Designing a minibinder for the Tir chaperone

A phenylalanine sits in a loop of the molecular chaperone Tir, from Pseudomonadota, offering its aromatic ring to a binder. That loop and nearby helices form the site for a 92-residue helical minibinder. All structures and binding outcomes here come from computation, not measurement.

Target sequence: MKTIKDFQDFLAAVRSETGIDAMTADEDGLMSVRVNDEFNLNLQFIEASGKILCFVETATLPQDAPASVYRELLAAALFGSETAGGYFALESKTGAVVYNYLFDSDRVEADVEQFVETLEKILQLCGMWAMRIEDLLKESEPEHQIEQVTTGRIYP

Starting binder: GLSVAEKVRLMKEELRELFAENGIDPNSFFAQQVMDFADQFEEQKASLDPQRLFDIFVEAMKKAIETYAKLDDIDPEIVERAKEIVERIRRL

The two are predicted to dock like this:
Amino acid sequence: MKTIKDFQDFLAAVRSETGIDAMTADEDGLMSVRVNDEFNLNLQFIEASGKILCFVETATLPQDAPASVYRELLAAALFGSETAGGYFALESKTGAVVYNYLFDSDRVEADVEQFVETLEKILQLCGMWAMRIEDLLKESEPEHQIEQVTTGRIYP
Amino acid sequence: GLSVAEKVRLMKEELRELFAENGIDPNSFFAQQVMDFADQFEEQKASLDPQRLFDIFVEAMKKAIETYAKLDDIDPEIVERAKEIVERIRRL
């Protein structure tokens, strides 16, 4: 892919694969879709590099989050061992923990089914980490209850 | 003993054989991600202590196998055998 138009055309194939009509990019090459009422899936095409940046806000940390939350997120990043080829980053102003995954647009253009499968795995990973972060935050509180977390899946 | 590069190549070979024996498609998400994870170490030509870096990588590789297996619902028995292969080859 070289242009935002190419990305918009690629998303037509993604819409056919997922059955999600809302998967459309604006004139700046950004697509944002709410999935399973849990995560906003964002895809930004970057014309300069031919990359598609996937980013997903996974959690929001309170100002007083314990150091163990940050330590686990940093440890997960070592060689990408627990981040499935992407990385978590912190927006320091809001405490948002954002998962980032970078696609080579030429490679995904060749295999839309694999691209969609990878998006589903990304959302599953974000679900796992959202639950892990919630558990870590609750360990610092006396009234913890275990909640069942539904993993993200892209439905047709 | 084997060099680090030789150990990485042997890990990939034995993991492919394990996956084939257990009907894991080499084009599946799990198989591709595990092989790509191993390949990233072969591309690292670090100036640090190579043996210490390799030991850190092996622990990370076992975690990556677990993570990708959870995402692709791989049989836990296969996961344990894969981790045993990685650990055994490290000690060669």

The phenylalanine is target Phe79, and binder Phe37 and Phe57 begin against it. Each mutant carries substitutions in the binder and is compared with the reference, the best design so far.

The first mutant, F29T with F57Y, is a poorer predicted binder. Binder Phe29 rests on target Lys121 in the reference, and Phe57 on target Phe79. The mutant cannot be placed reliably, so its contacts are unknown. Threonine offers less nonpolar surface and tyrosine adds a hydroxyl to an oily contact, and either could be costly.

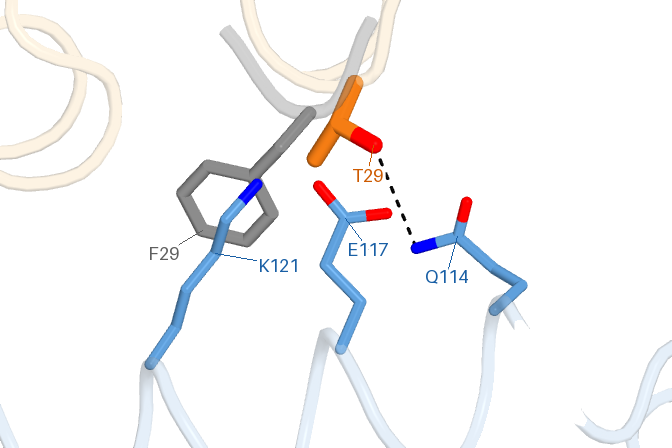
F29T near target Gln114, Glu117 and Lys121, with the old side chain gray, the new one orange and target residues blue. Each close-up shows one of several predicted models, with close polar atoms joined by dashes; some don't hold up in repeat predictions, and the text doesn't count them.

With Q40E and L71P, computed binding goes down. Binder Gln40 had hydrogen-bonded to the backbone of target Phe79, while Leu71 lay against target Gln124 and Leu125 and bonded through its backbone to Lys121. No dependable complex emerges. Proline, which disrupts helices, is a plausible culprit.

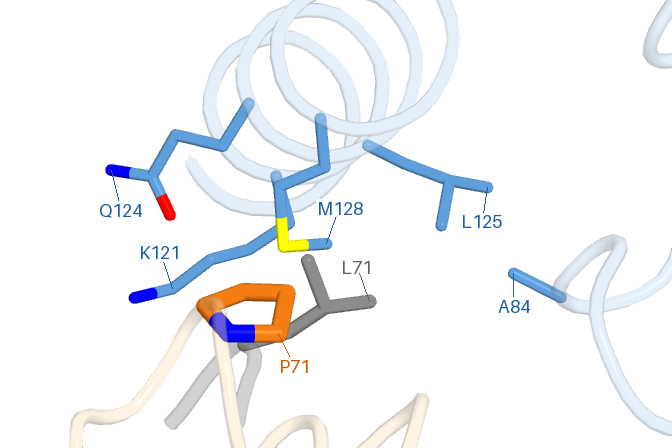
L71P beside target Ala84, Lys121, Gln124, Leu125 and Met128.

Combining F37M, A60K and T67I gives a better predicted binder and a new reference. Binder Met37 keeps the contacts with target Phe79 and Ser81. Where Ala60 met only Phe79, the long Lys60 also lies along target Leu78 and Ser81, hydrogen-bonds to the Ala75 backbone and forms a salt bridge with Glu82. Binder Ile67 still meets Glu82 and adds target Met128, a suitably nonpolar partner. These gains seem to outweigh losses that include binder Gln40's hydrogen bond and Lys63's salt bridge.

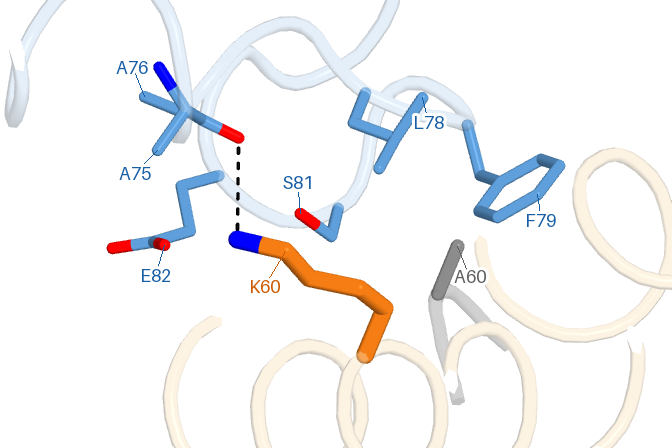
A60K among target Ala75, Ala76, Leu78, Phe79, Ser81 and Glu82.

The K60A and Y68N mutant ranks about the same, and the reference stays. Binder Ala60 retreats to target Phe79 alone. Asn68 only grazes target Ala84, giving up the tyrosine's hydrogen bonds to the loop backbone. New hydrogen bonds from binder Asn27 to target Gln114 and from binder Gln33 to the target Gly85 backbone may compensate.

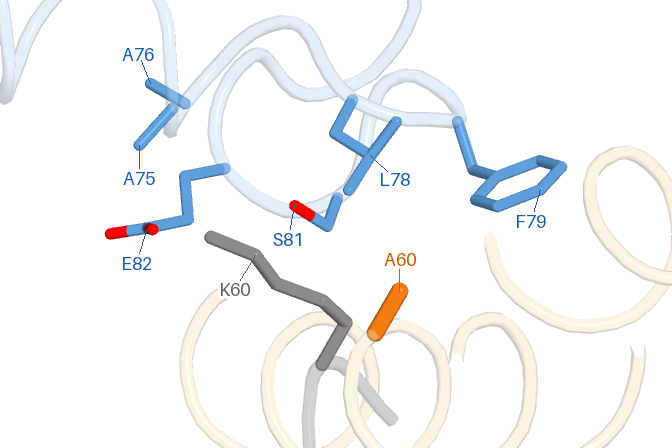
K60A with target Ala75, Ala76, Leu78, Phe79, Ser81 and Glu82.

Q40W with Q44F ranks worse. Both binder glutamines only brush target Phe79, and the aromatic version has no trustworthy placement. Two bulky side chains may crowd the edge of this contact.

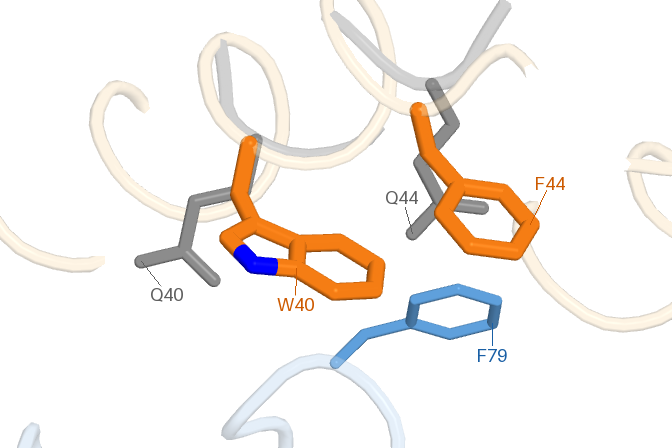
Q40W and Q44F around target Phe79.

Computed binding goes up with G1S, L15F, D25S and Q40E, and all four are carried forward. Binder positions 1, 15 and 25 have no lasting contact with the target before or after, and position 40 loses its faint touch on target Phe79. The contacts do not explain the gain, though it points further toward proline as the problem in the earlier Q40E mutant.

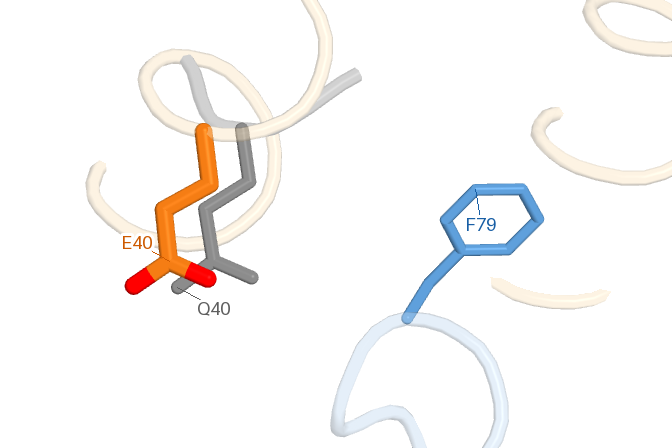
Q40E near target Phe79.

F41S with F57Y makes a much poorer predicted binder. Both binder phenylalanines press on target Phe79 in the reference, and the mutant's binding geometry is uncertain. Shrinking one and adding a hydroxyl to the other probably spoils the ring's nonpolar surroundings.

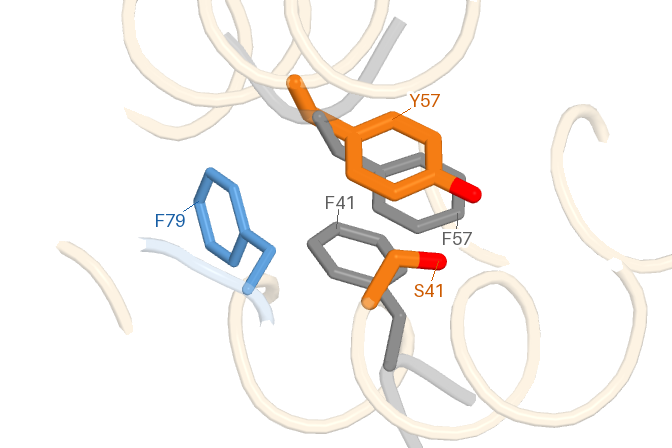
F57Y and F41S around target Phe79.

The mutant with F29L, F57M, K63E and D72N ranks far worse. In the reference, binder Phe29 contacts target Ala84 and Lys121, Phe57 meets Phe79, Lys63 lies against Glu82, and Asp72 pairs with Lys121. Without a reliable model, the cause is open: two rings and a salt bridge are removed, and a negative charge arrives where it could repel target Glu82.

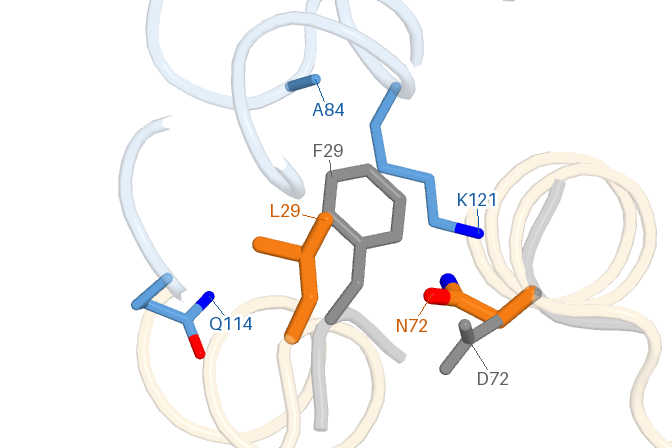
F29L and D72N, with the variant overlaid on the earlier design's pose, near target Ala84, Gln114 and Lys121.

Under K60V and D72Y, computed binding drops sharply, and no convincing complex is found. Valine cannot make binder Lys60's hydrogen bond to target Ala75, and tyrosine cannot make Asp72's salt bridge with target Lys121. Since alanine was tolerated at position 60 in an earlier mutant, valine's branched shape or the lost charge pair may matter more than losing lysine.

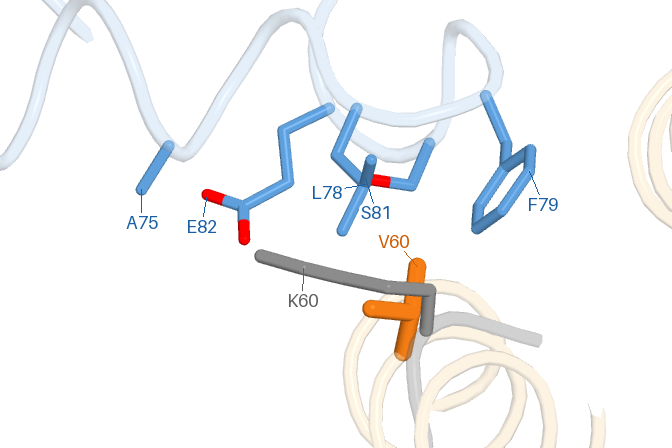
K60V beside target Ala75, Leu78, Phe79, Ser81 and Glu82.

E13R with A64G ranks better and becomes the reference. Binder position 13 stays off the interface, while Gly64 only skims target Ser81, which alanine had rested on. Binder Glu40 now meets target Phe79 and hydrogen-bonds to the Gly80 backbone, although binder Met37 leaves Phe79. Removing a methyl group may let the loop settle differently.

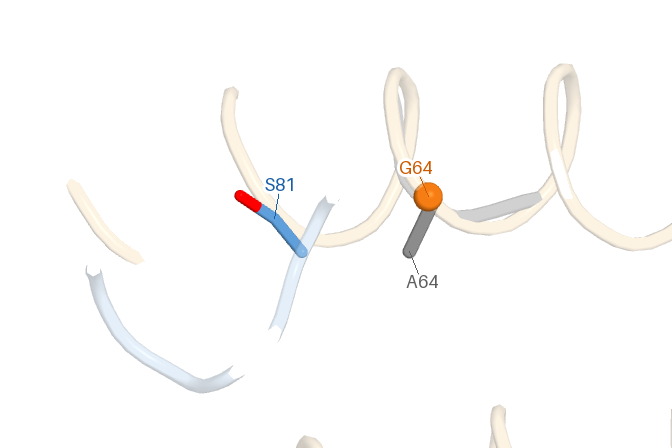
A64G next to target Ser81.

R9E and F41M yield a better predicted binder, and both are kept. Binder position 9 makes no steady contact in either form. Met41 meets target Phe79 as the phenylalanine did, and binder Met37 returns to that ring, while Glu40 loses its hydrogen bond. A flexible methionine perhaps leaves room for its neighbour.

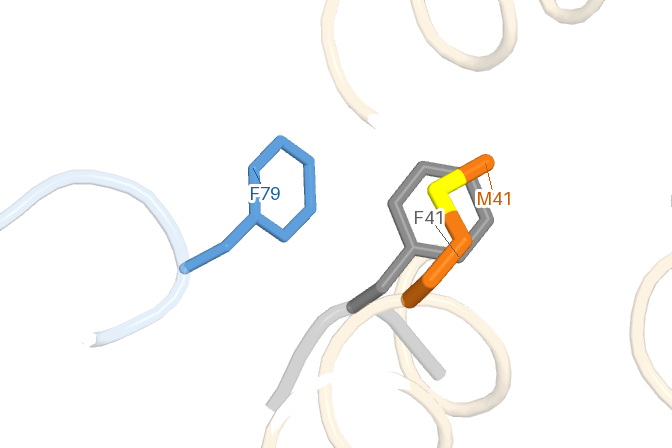
F41M against target Phe79.

Computed binding goes down for M41F with I56V. Binder position 56 only grazes target Leu78 and Phe79 either way. The restored Phe41 contacts Phe79 and binder Gln44 joins it, but Met37 loses the ring, which fits the idea of crowding.

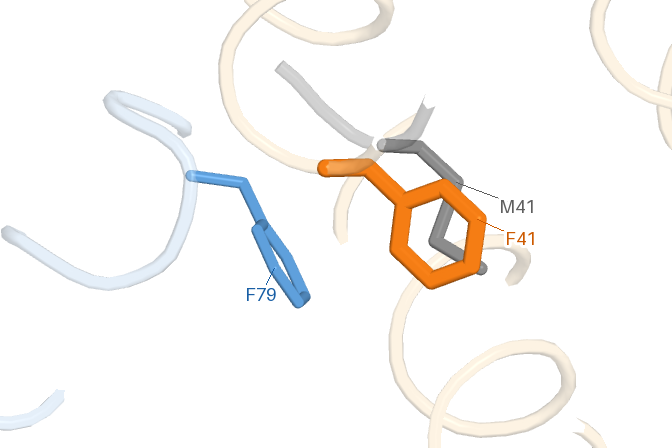
M41F beside target Phe79.

Together, F29Y, I56L, K60N and Y68V rank far worse, leaving no credible model of the complex. Binder Phe29 gains a hydroxyl where it met target Ala84 and Lys121, and marginal Ile56 changes shape. Asn60 probably lacks lysine's reach to target Ala75, and valine cannot reproduce Tyr68's hydrogen bonds along the target backbone from Gly80 to Ala84. The blame cannot be divided.

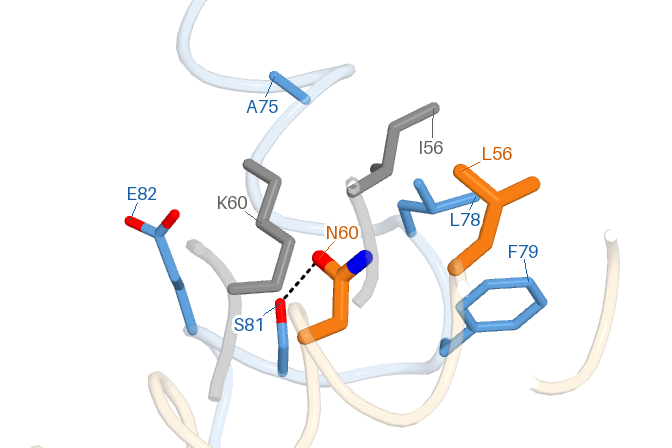
K60N and I56L with target Ala75, Leu78, Phe79, Ser81 and Glu82.

M41F paired with E42D is a poorer predicted binder. Binder position 42 stays clear of the target, and Phe41 keeps the contact with target Phe79. Binder Glu40 regains its bond to the target Gly80 backbone, yet Met37 again loses Phe79. The repeat suggests that methionine suits position 41, though the substitution is never tested alone.

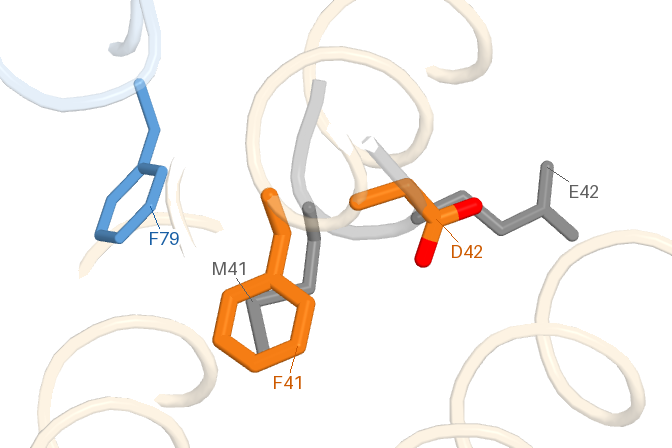
M41F and E42D, shown with target Phe79.

With N27L, Q33M, Y68T and K70A, computed binding falls steeply. Binder Leu27 remains peripheral, brushing target Asp111 as well as Gln114, and Met33 keeps the contact with target Ala84. Thr68, however, loses the tyrosine's whole hold on the loop, and binder Ala70 and Ile67 both let go of target Met128. Unlike in the Y68N mutant, no new hydrogen bonds appear, which may explain the drop.

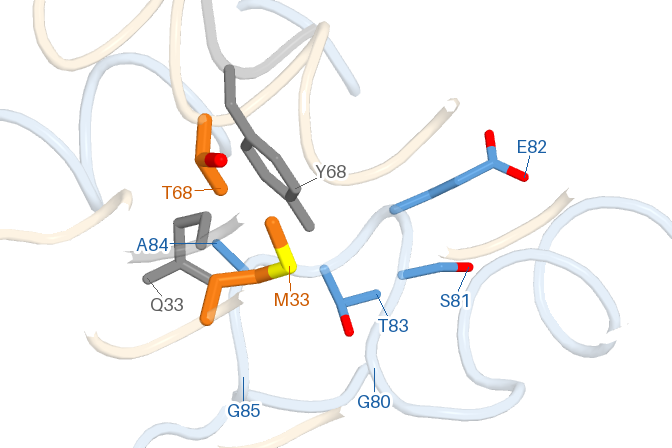
Y68T and Q33M along target Gly80, Ser81, Glu82, Thr83, Ala84 and Gly85.

The best design is the one that emerged from R9E and F41M. It is a far better predicted binder than the start, with a confidently modelled interface, and carries G1S, R9E, E13R, L15F, D25S, F37M, Q40E, F41M, A60K, A64G and T67I.

Final binder: SLSVAEKVELMKREFRELFAENGISPNSFFAQQVMDMADEMEEQKASLDPQRLFDIFVEKMKKGIEIYAKLDDIDPEIVERAKEIVERIRRL

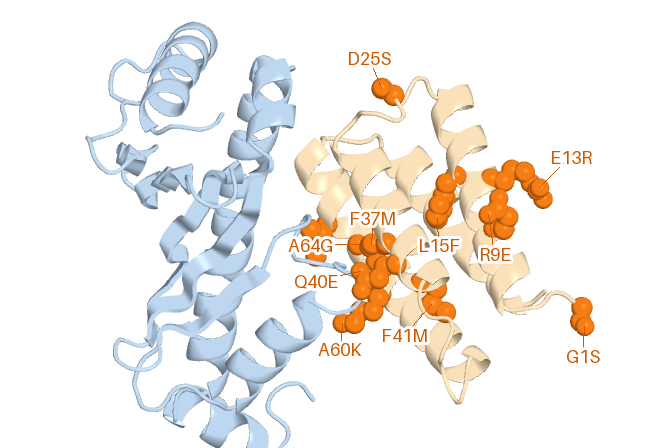
The whole final complex, with the target pale blue, the binder pale orange and side chains that differ from the start as orange spheres.

The predictions favor a largely nonpolar cradle for target Phe79, built from binder Met37, Met41, Leu53 and Phe57, with Glu40 alongside. Along the target loop they favor a long Lys60 reaching the Ala75 backbone, a tiny residue at binder position 64, and Tyr68 bonding to the backbone, although one mutant does without both the lysine and the tyrosine at no clear cost. Against the target helices, binder Ile67, Lys70 and Leu71 cover Met128, while Phe29 and a negative Asp72 hold Lys121.

Because substitutions came in groups, the warnings are inferences. The predictions argue against hydroxyls at binder positions 41 and 57, added aromatic bulk at 40, 41 and 44, short branched side chains at 60 and 68, proline at 71, and giving up the phenylalanine at 29 or the negative charge at 72.